# Mutating a nanobody against PchB

The target is salicylate biosynthesis protein PchB from Nitrosocosmicus: MDVVDCSSLGEIRKNIDSIDMEIVSLLVKRGKYVQQAAKFKSDYSNIEDKKRVDDIIDKVTNYSRELNFDPTVIGKIYSFLIEVYIQFEKKKFLNP

The starting nanobody is: QVQLQESGGGLVQAGGSLRLSCAASGSISSDSIVGWYRQAPGKQREFVAISYGENSNAAGSVKGRFTISRDNAKNTVYLQMNSLEPEDTAVYYCNVESVLFDYWGQGTQVTVSA

Folding the sequences together gives this model.
Amino acid sequence: MDVVDCSSLGEIRKNIDSIDMEIVSLLVKRGKYVQQAAKFKSDYSNIEDKKRVDDIIDKVTNYSRELNFDPTVIGKIYSFLIEVYIQFEKKKFLNP
Amino acid sequence: QVQLQESGGGLVQAGGSLRLSCAASGSISSDSIVGWYRQAPGKQREFVAISYGENSNAAGSVKGRFTISRDNAKNTVYLQMNSLEPEDTAVYYCNVESVLFDYWGQGTQVTVSA
Repeated sequence: MDVVDCSSLGEIRKNIDSIDMEIVSLLVKRGKYVQQAAKFKSDYSNIEDKKRVDDIIDKVTNYSRELNFDPTVIGKIYSFLIEVYIQFEKKKFLNP
Repeated sequence: QVQLQESGGGLVQAGGSLRLSCAASGSISSDSIVGWYRQAPGKQREFVAISYGENSNAAGSVKGRFTISRDNAKNTVYLQMNSLEPEDTAVYYCNVESVLFDYWGQGTQVTVSA
């Protein structure tokens, strides 16, 4: 992981700003795949898949642990992210 | 916290109609998905109808017979039930959900006699 030692808050914030653009790009890409998933579900009650959600949370928290970063931070972010995308998918199912 | 209260249930003969109402104690966000679910004795709660924005969807077993609607000025969600069948007998629950909230009413009994 290429994290540089910064010498000012200004330098830190520039690095975070750059990373935020990459994060947004990936979130948009993820959302477009979630929108496609709605088309493959024949019933509204099938949109929310508890087993899939648990699998995702396990994967991302385990990966955070491997990277020596607090998995509870990642777990909280992904729990909310998944809820946002489930609602997005439900709405796309209703209004393709 | 929004509280939901269903009303309009009761006993009706097969082929009849009922209109269920769900009064919310506060404003229902336009970003929320509103819905009706039902649970018959000994069965799991099942999806009946949902609405978001100008669109709605209904379970196959009630499609064409049941219509969900909402009146945002009155903070009320409706379920119009036509051509009722004995198989529609259940407790009907109102639901309002968003990313942060999943509100449920206490339910109203609908009984359809042959």

The site is mostly helical, comprising the target's Tyr44 and Ser45 and a stretch from Phe80 to Asn95. It mixes greasy side chains with polar and charged ones, including Lys90 and Lys91. Numbering runs sequentially along each chain, without an antibody scheme.

Every structure and outcome here is computed, not measured in an assay. Each variant is made from the baseline, the best design so far, and compared with it.

## 1. Position 57

Q: The nanobody's Asn57, in CDR2, grazes the target's Phe93 and Leu94. Does histidine in place of Asn57 gain affinity?

A: No, predicted affinity is about the same, and the baseline stays. His57 rests against Phe93, while the nanobody's Asn55 gains a hydrogen bond to the target's Leu94 backbone but stops packing against Asn95. These changes may cancel.

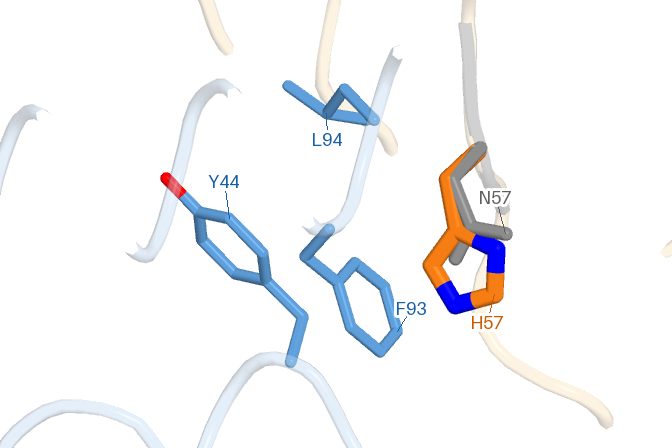
Histidine in place of Asn57, with the old side chain gray, the new one orange and target Tyr44, Phe93 and Leu94 blue. Dashes in these pictures mark polar contacts in a single prediction; the text follows the consensus of the predictions, so the two can differ.

## 2. Positions 33, 56 and 101

Q: Take leucine in place of Ile33, threonine in place of Ser56 and tyrosine in place of Phe101. Ile33, in CDR1, lies against the target's Lys90 and Lys91, Ser56 brushes its Leu94, and Phe101 has no steady partner. Would this variant outcompete the baseline?

A: Yes, it is predicted to, and it becomes the baseline. Leu33 keeps only Lys90, while Thr56 and Tyr101 add no contacts. The nanobody's framework Phe47 gains the target's Ser45, and its Asn55 loses the target's Asn95. The contacts do not explain the gain, and no single mutation can take credit.

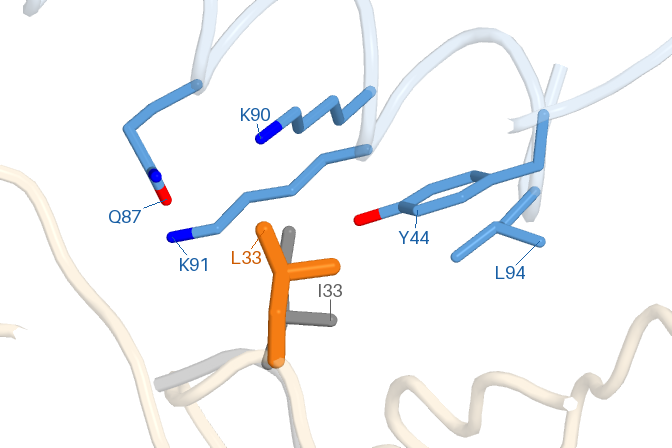
Leucine in place of Ile33, with target Tyr44, Gln87, Lys90, Lys91 and Leu94.

## 3. Position 52

Q: Tyr52, in CDR2, rests on the target's Lys91 and Leu94. Does tryptophan in place of Tyr52 hurt binding?

A: Yes, predicted binding suffers badly. The variant has no dependable placement on the target, so new contacts cannot be read. The larger double ring may not fit.

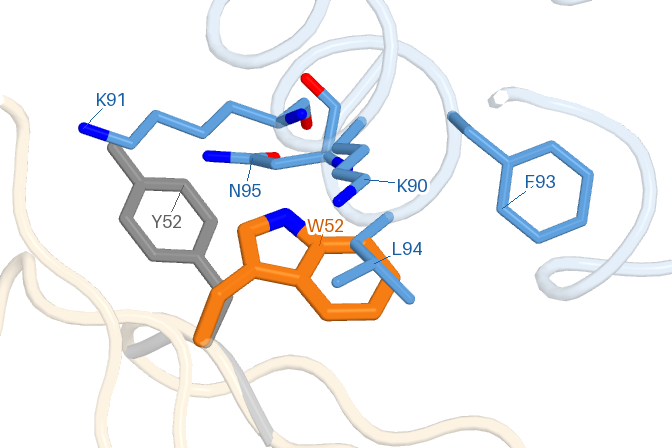
Tryptophan in place of Tyr52, overlaid on the baseline pose, with target Lys91, Leu94 and Asn95.

## 4. Position 98

Q: Ser98, in CDR3, only skims the target's Gln87. What does glycine in place of Ser98 do to the interaction?

A: It greatly loosens the modelled interaction, leaving no reliable pose. So faint a contact cannot explain that; perhaps glycine makes this part of the loop too flexible.

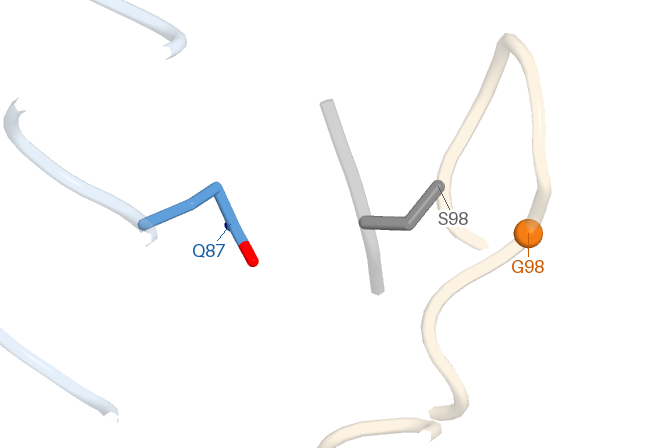
Glycine in place of Ser98, overlaid on the baseline pose, with target Gln87.

## 5. Position 55

Q: Asn55, in CDR2, sits against the target's Leu94. Does tryptophan in place of Asn55 raise affinity?

A: No, predicted affinity falls sharply, and the pose becomes uncertain. A greasy ring could suit leucine, but this one is probably too bulky here.

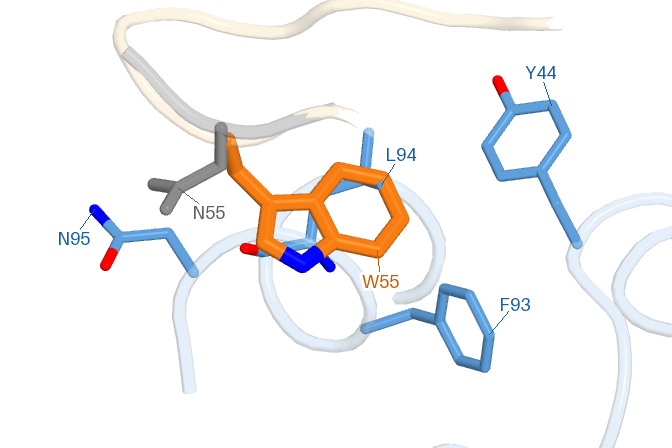
Tryptophan in place of Asn55, overlaid on the baseline pose, with target Phe93, Leu94 and Asn95.

## 6. Position 99

Q: Val99, in CDR3, nestles against the target's Phe80, Val84 and Gln87. Would lysine in place of Val99 outcompete the baseline?

A: No, it is expected to lose heavily, with no trustworthy pose. A long, charged side chain likely suits this largely greasy patch poorly.

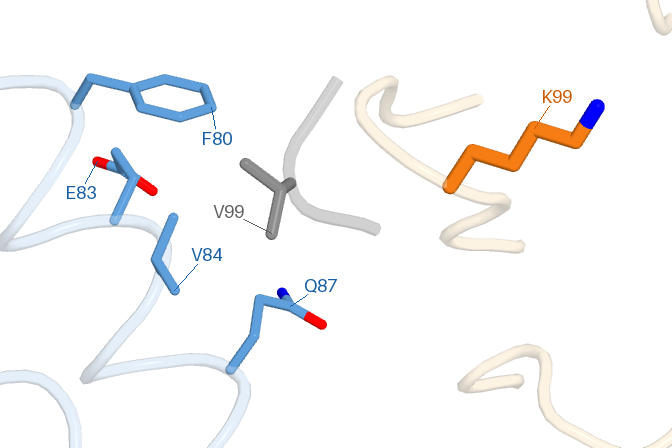
Lysine in place of Val99, overlaid on the baseline pose, with target Phe80, Glu83, Val84 and Gln87.

## 7. Position 97

Q: Glu97, in CDR3, forms a salt bridge with the target's Lys90 and a hydrogen bond with its Gln87, though the target's like-charged Glu48 is close. Does aspartate in place of Glu97 hurt binding?

A: Yes, severely, in a prediction that cannot place the nanobody with confidence. Aspartate keeps the charge but is one carbon shorter, so it may not reach these partners.

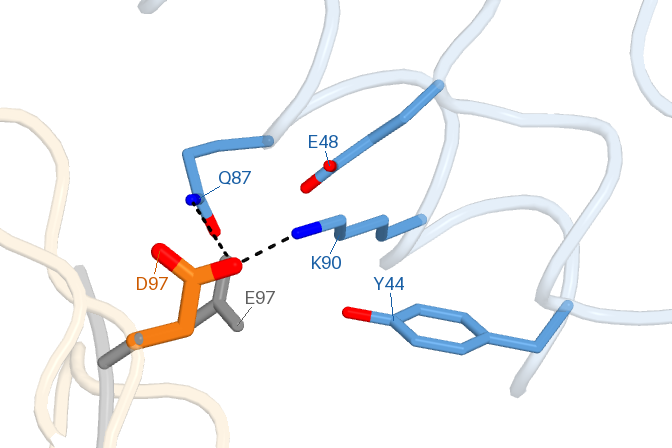
Aspartate in place of Glu97, with target Tyr44, Glu48, Gln87 and Lys90.

## 8. Positions 50, 55 and 97

Q: Consider methionine in place of Ile50, isoleucine in place of Asn55 and glutamine in place of Glu97. On the target, Ile50 touches Tyr44 and Leu94, Asn55 touches Leu94, and Glu97 holds Gln87 and Lys90. What happens to the interaction?

A: It is predicted to weaken greatly, and no clear pose emerges. Neutral glutamine cannot form the salt bridge, but either CDR2 mutation could also be responsible.

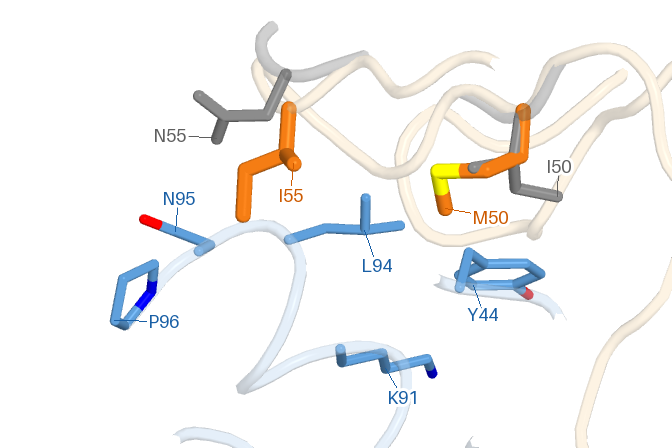
Isoleucine in place of Asn55 and methionine in place of Ile50, overlaid on the baseline pose, with target Tyr44, Lys91, Leu94 and Asn95.

## 9. Position 31

Q: Asp31, in CDR1, holds the target's Lys91 by a salt bridge and a backbone hydrogen bond. Does leucine in place of Asp31 gain affinity?

A: No, computed affinity drops steeply, and the placement is unreliable. Leucine offers the lysine no opposite charge, which is the likely cost.

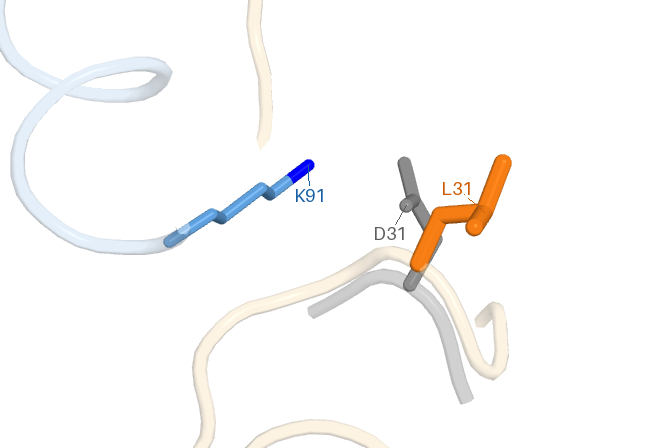
Leucine in place of Asp31, with target Lys91.

## 10. Position 52

Q: Tyr52 lays its ring against the target's Lys91 and Leu94. Would isoleucine in place of Tyr52 beat the baseline?

A: No, it is predicted to trail far behind, without a convincing pose. Isoleucine is greasy but short and branched, and probably cannot cover the same surface.

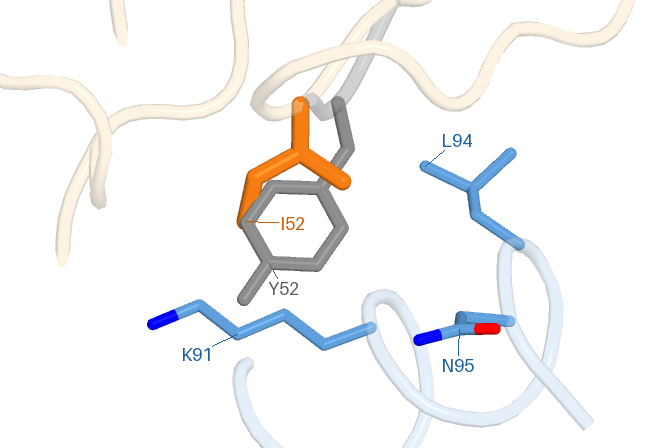
Isoleucine in place of Tyr52, with target Lys91, Leu94 and Asn95.

## 11. Positions 50, 52 and 57

Q: Take valine in place of Ile50, tryptophan in place of Tyr52 and leucine in place of Asn57. All three original residues meet the target's Leu94; Ile50 also touches Tyr44, Tyr52 touches Lys91, and Asn57 grazes Tyr44 and Phe93. Does this variant hurt binding?

A: Yes, modelled binding is far weaker, and the pose is unresolved. Trp52 alone does the same, so we learn little about the other two mutations.

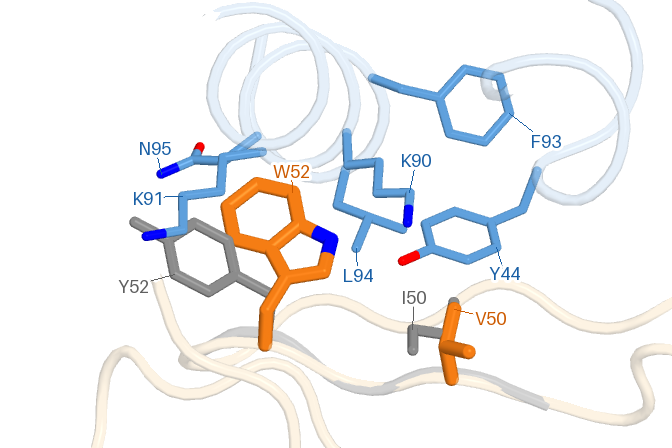
Tryptophan in place of Tyr52 and valine in place of Ile50, overlaid on the baseline pose, with target Tyr44, Lys91 and Leu94.

## 12. Position 31

Q: Asp31 pairs with the target's Lys91. What does tryptophan in place of Asp31 do to the interaction?

A: It is predicted to loosen it drastically, leaving the nanobody's position in doubt. An aromatic ring can lie against lysine, but that apparently does not replace the salt bridge.

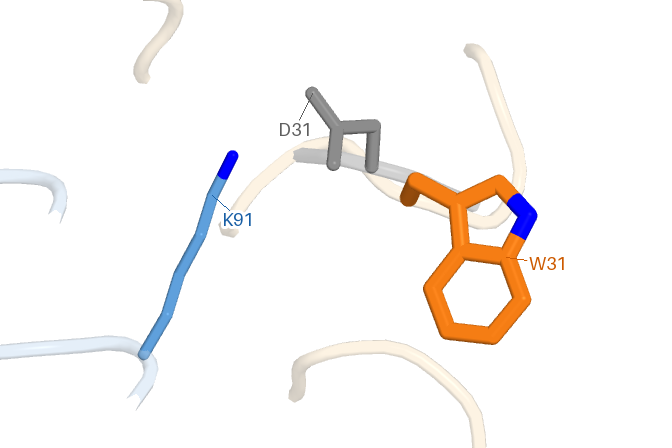
Tryptophan in place of Asp31, with target Lys91.

## 13. Position 99

Q: Val99 contacts the target's Phe80, Val84 and Gln87. Does threonine in place of Val99 improve affinity?

A: No, predicted affinity is much lower, with no credible pose. Threonine has nearly valine's shape but trades a methyl for a hydroxyl. Together with lysine, it suggests that this patch wants a nonpolar partner.

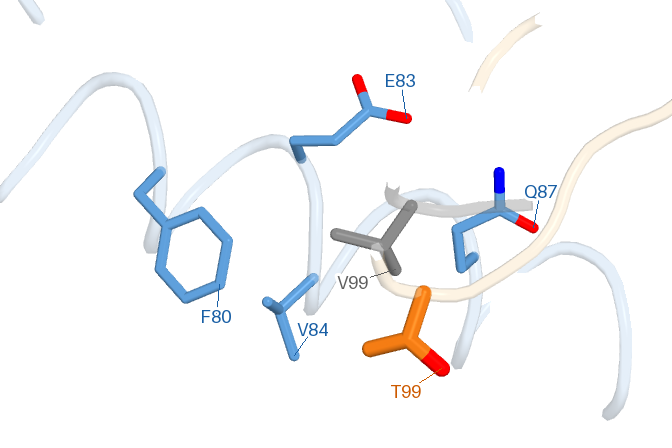
Threonine in place of Val99, with target Phe80, Glu83, Val84 and Gln87.

## 14. Positions 31, 57 and 98

Q: Combine tryptophan in place of Asp31, aspartate in place of Asn57 and arginine in place of Ser98. On the target, Asp31 pairs with Lys91, Asn57 brushes Tyr44, Phe93 and Leu94, and Ser98 skims Gln87. Would this variant outcompete the baseline?

A: No, it is expected to lose, though by less than Trp31 alone. Trp31 merely grazes Lys91, and Arg98 grazes Gln87. Asp57 packs against Tyr44 and Phe93 and hydrogen-bonds to the Tyr44 backbone. The nanobody's Leu33 gains the target's Tyr44 and Lys91, and its Glu97 switches a hydrogen bond from Gln87 to Tyr44. These contacts may partly offset the lost salt bridge.

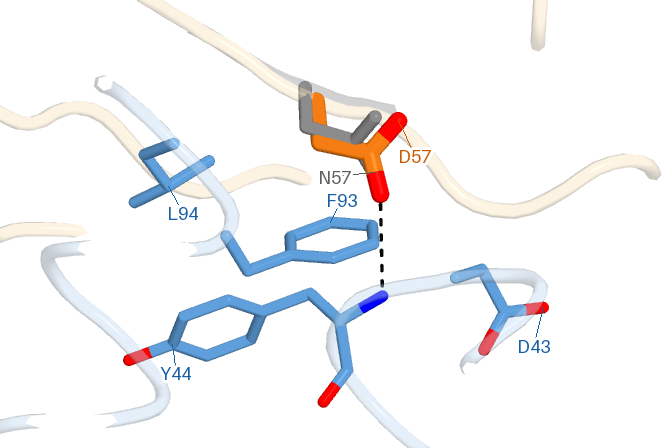
Aspartate in place of Asn57, with target Asp43, Tyr44, Phe93 and Leu94.

## 15. Position 52

Q: Tyr52 covers the target's Lys91 and Leu94. Does arginine in place of Tyr52 hurt binding?

A: Yes, predicted binding is far poorer, and no pose is dependable. Arginine may repel Lys91, but two uncharged replacements also fare badly, so tyrosine's particular shape probably matters.

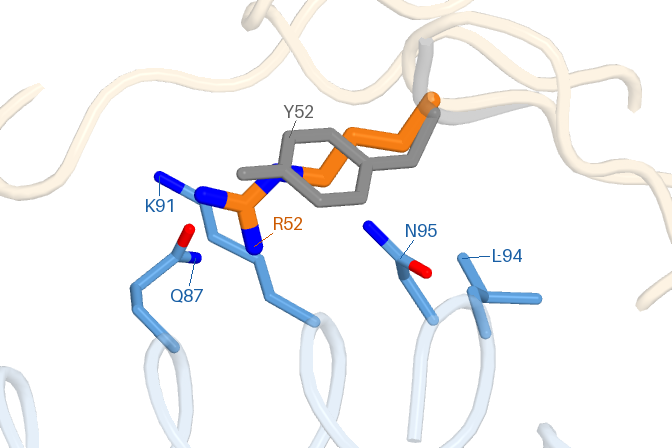
Arginine in place of Tyr52, overlaid on the baseline pose, with target Gln87, Lys91, Leu94 and Asn95.

## 16. Position 97

Q: Glu97 engages the target's Gln87 and Lys90. How does tryptophan in place of Glu97 affect the interaction?

A: The computed interaction is much looser and its geometry uncertain. Tryptophan removes the charge and adds bulk. Given the aspartate result, this position seems to need both charge and reach.

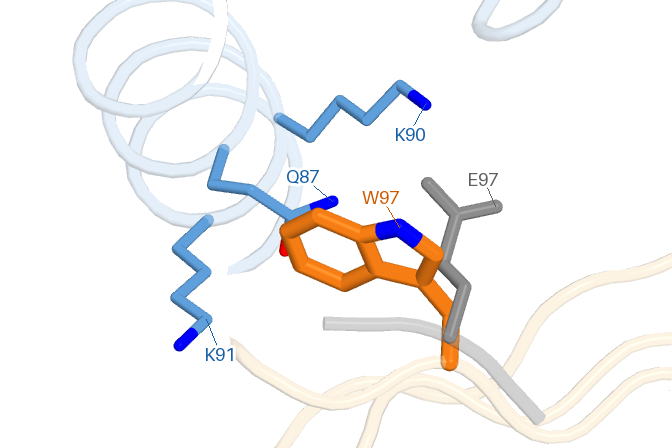
Tryptophan in place of Glu97, overlaid on the baseline pose, with target Gln87, Lys90 and Lys91.

## 17. Position 100

Q: Leu100, in CDR3, makes only glancing contact with the target's Phe80 in the baseline. Does glycine in place of Leu100 gain affinity?

A: Yes, predicted affinity improves, and this variant becomes the baseline. The Gly100 backbone hydrogen-bonds to the target's Glu83, and the nanobody's Leu33 regains the target's Lys91. Shedding a little-used side chain may let the loop settle against the helix.

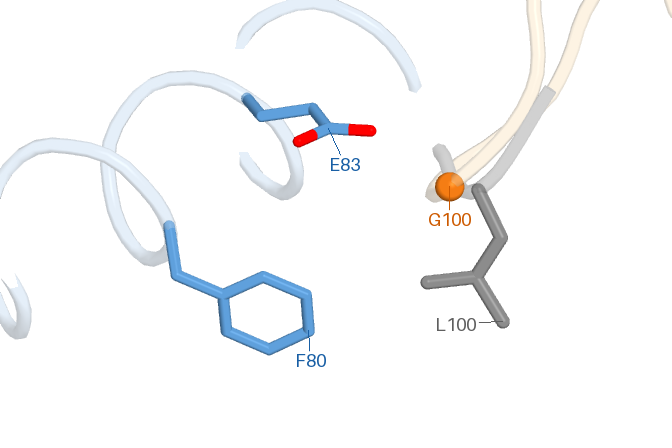
Glycine in place of Leu100, with target Phe80 and Glu83.

## 18. Position 53

Q: Gly53, in CDR2, has no consistent contact with the target. Would glutamine in place of Gly53 outcompete the baseline?

A: Yes, it is predicted to win, and it becomes the baseline. Gln53 hydrogen-bonds to the target's Asn95, and the nanobody's Ser98 gains a hydrogen bond to the target's Lys91. The long amide side chain likely spans a gap that glycine leaves open.

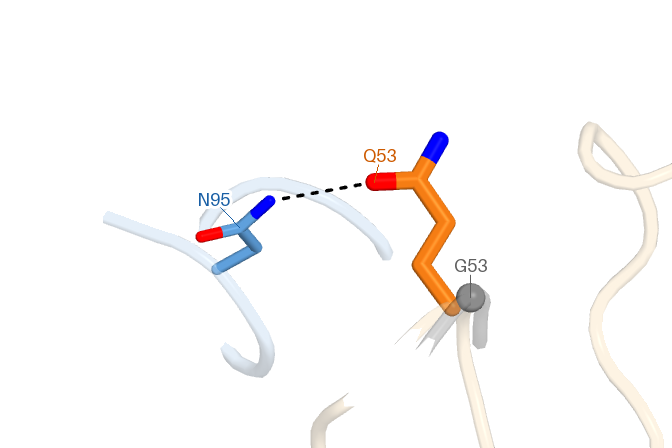
Glutamine in place of Gly53, with target Asn95.

## 19. Position 57

Q: Asn57 lightly touches the target's Tyr44, Phe93 and Leu94. On the present baseline, does histidine in place of Asn57 hurt binding?

A: No, predicted binding is essentially unchanged, and the baseline stays. His57 again leans on Phe93, a contact that seems worth about as much as those it replaces.

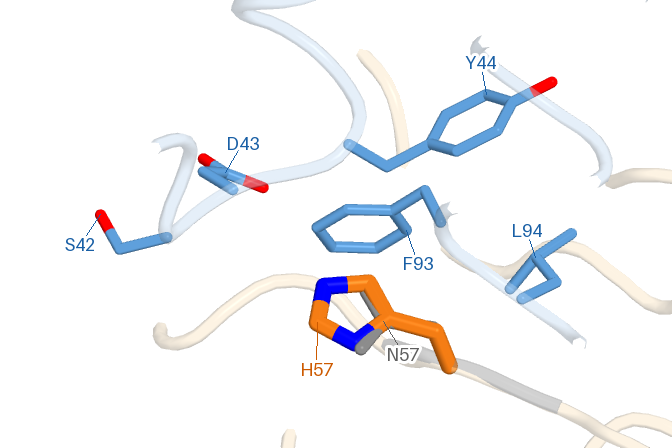
Histidine in place of Asn57, with target Tyr44, Phe93 and Leu94.

## What the target wants

The best design overall is variant 18: QVQLQESGGGLVQAGGSLRLSCAASGSISSDSLVGWYRQAPGKQREFVAISYQENTNAAGSVKGRFTISRDNAKNTVYLQMNSLEPEDTAVYYCNVESVGYDYWGQGTQVTVSA

It carries Leu33, Gln53, Thr56, Gly100 and Tyr101. It is predicted to bind far better than the start, though its modelled interface is only moderately certain.

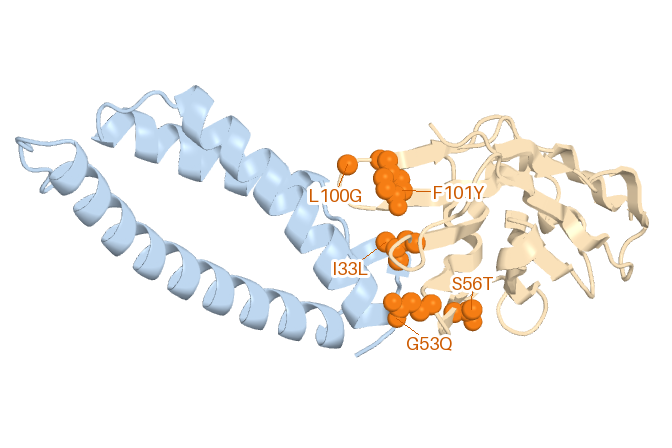
The whole final complex, with the target pale blue, the nanobody pale orange and side chains that differ from the start as orange spheres.

The predictions favor an acidic partner for each of the target's two lysines at the site: Asp31 for Lys91, and the longer Glu97 for Lys90 and neighboring Gln87. They favor nonpolar Val99 against the target's Phe80 and Val84, and Tyr52 across its Lys91 and Leu94. The nanobody's Phe47 and Ile50 cover the target's Tyr44, and Leu33 lies against both lysines, though none of these three is tested alone.

Around that core, the predictions reward hydrogen bonds, from Gln53 to the target's Asn95 and from the Gly100 backbone to its Glu83. Position 57 accepts asparagine or histidine about equally. They argue against removing either acid, shortening Glu97, making position 99 polar, replacing Tyr52, or putting tryptophan at 55 or glycine at 98.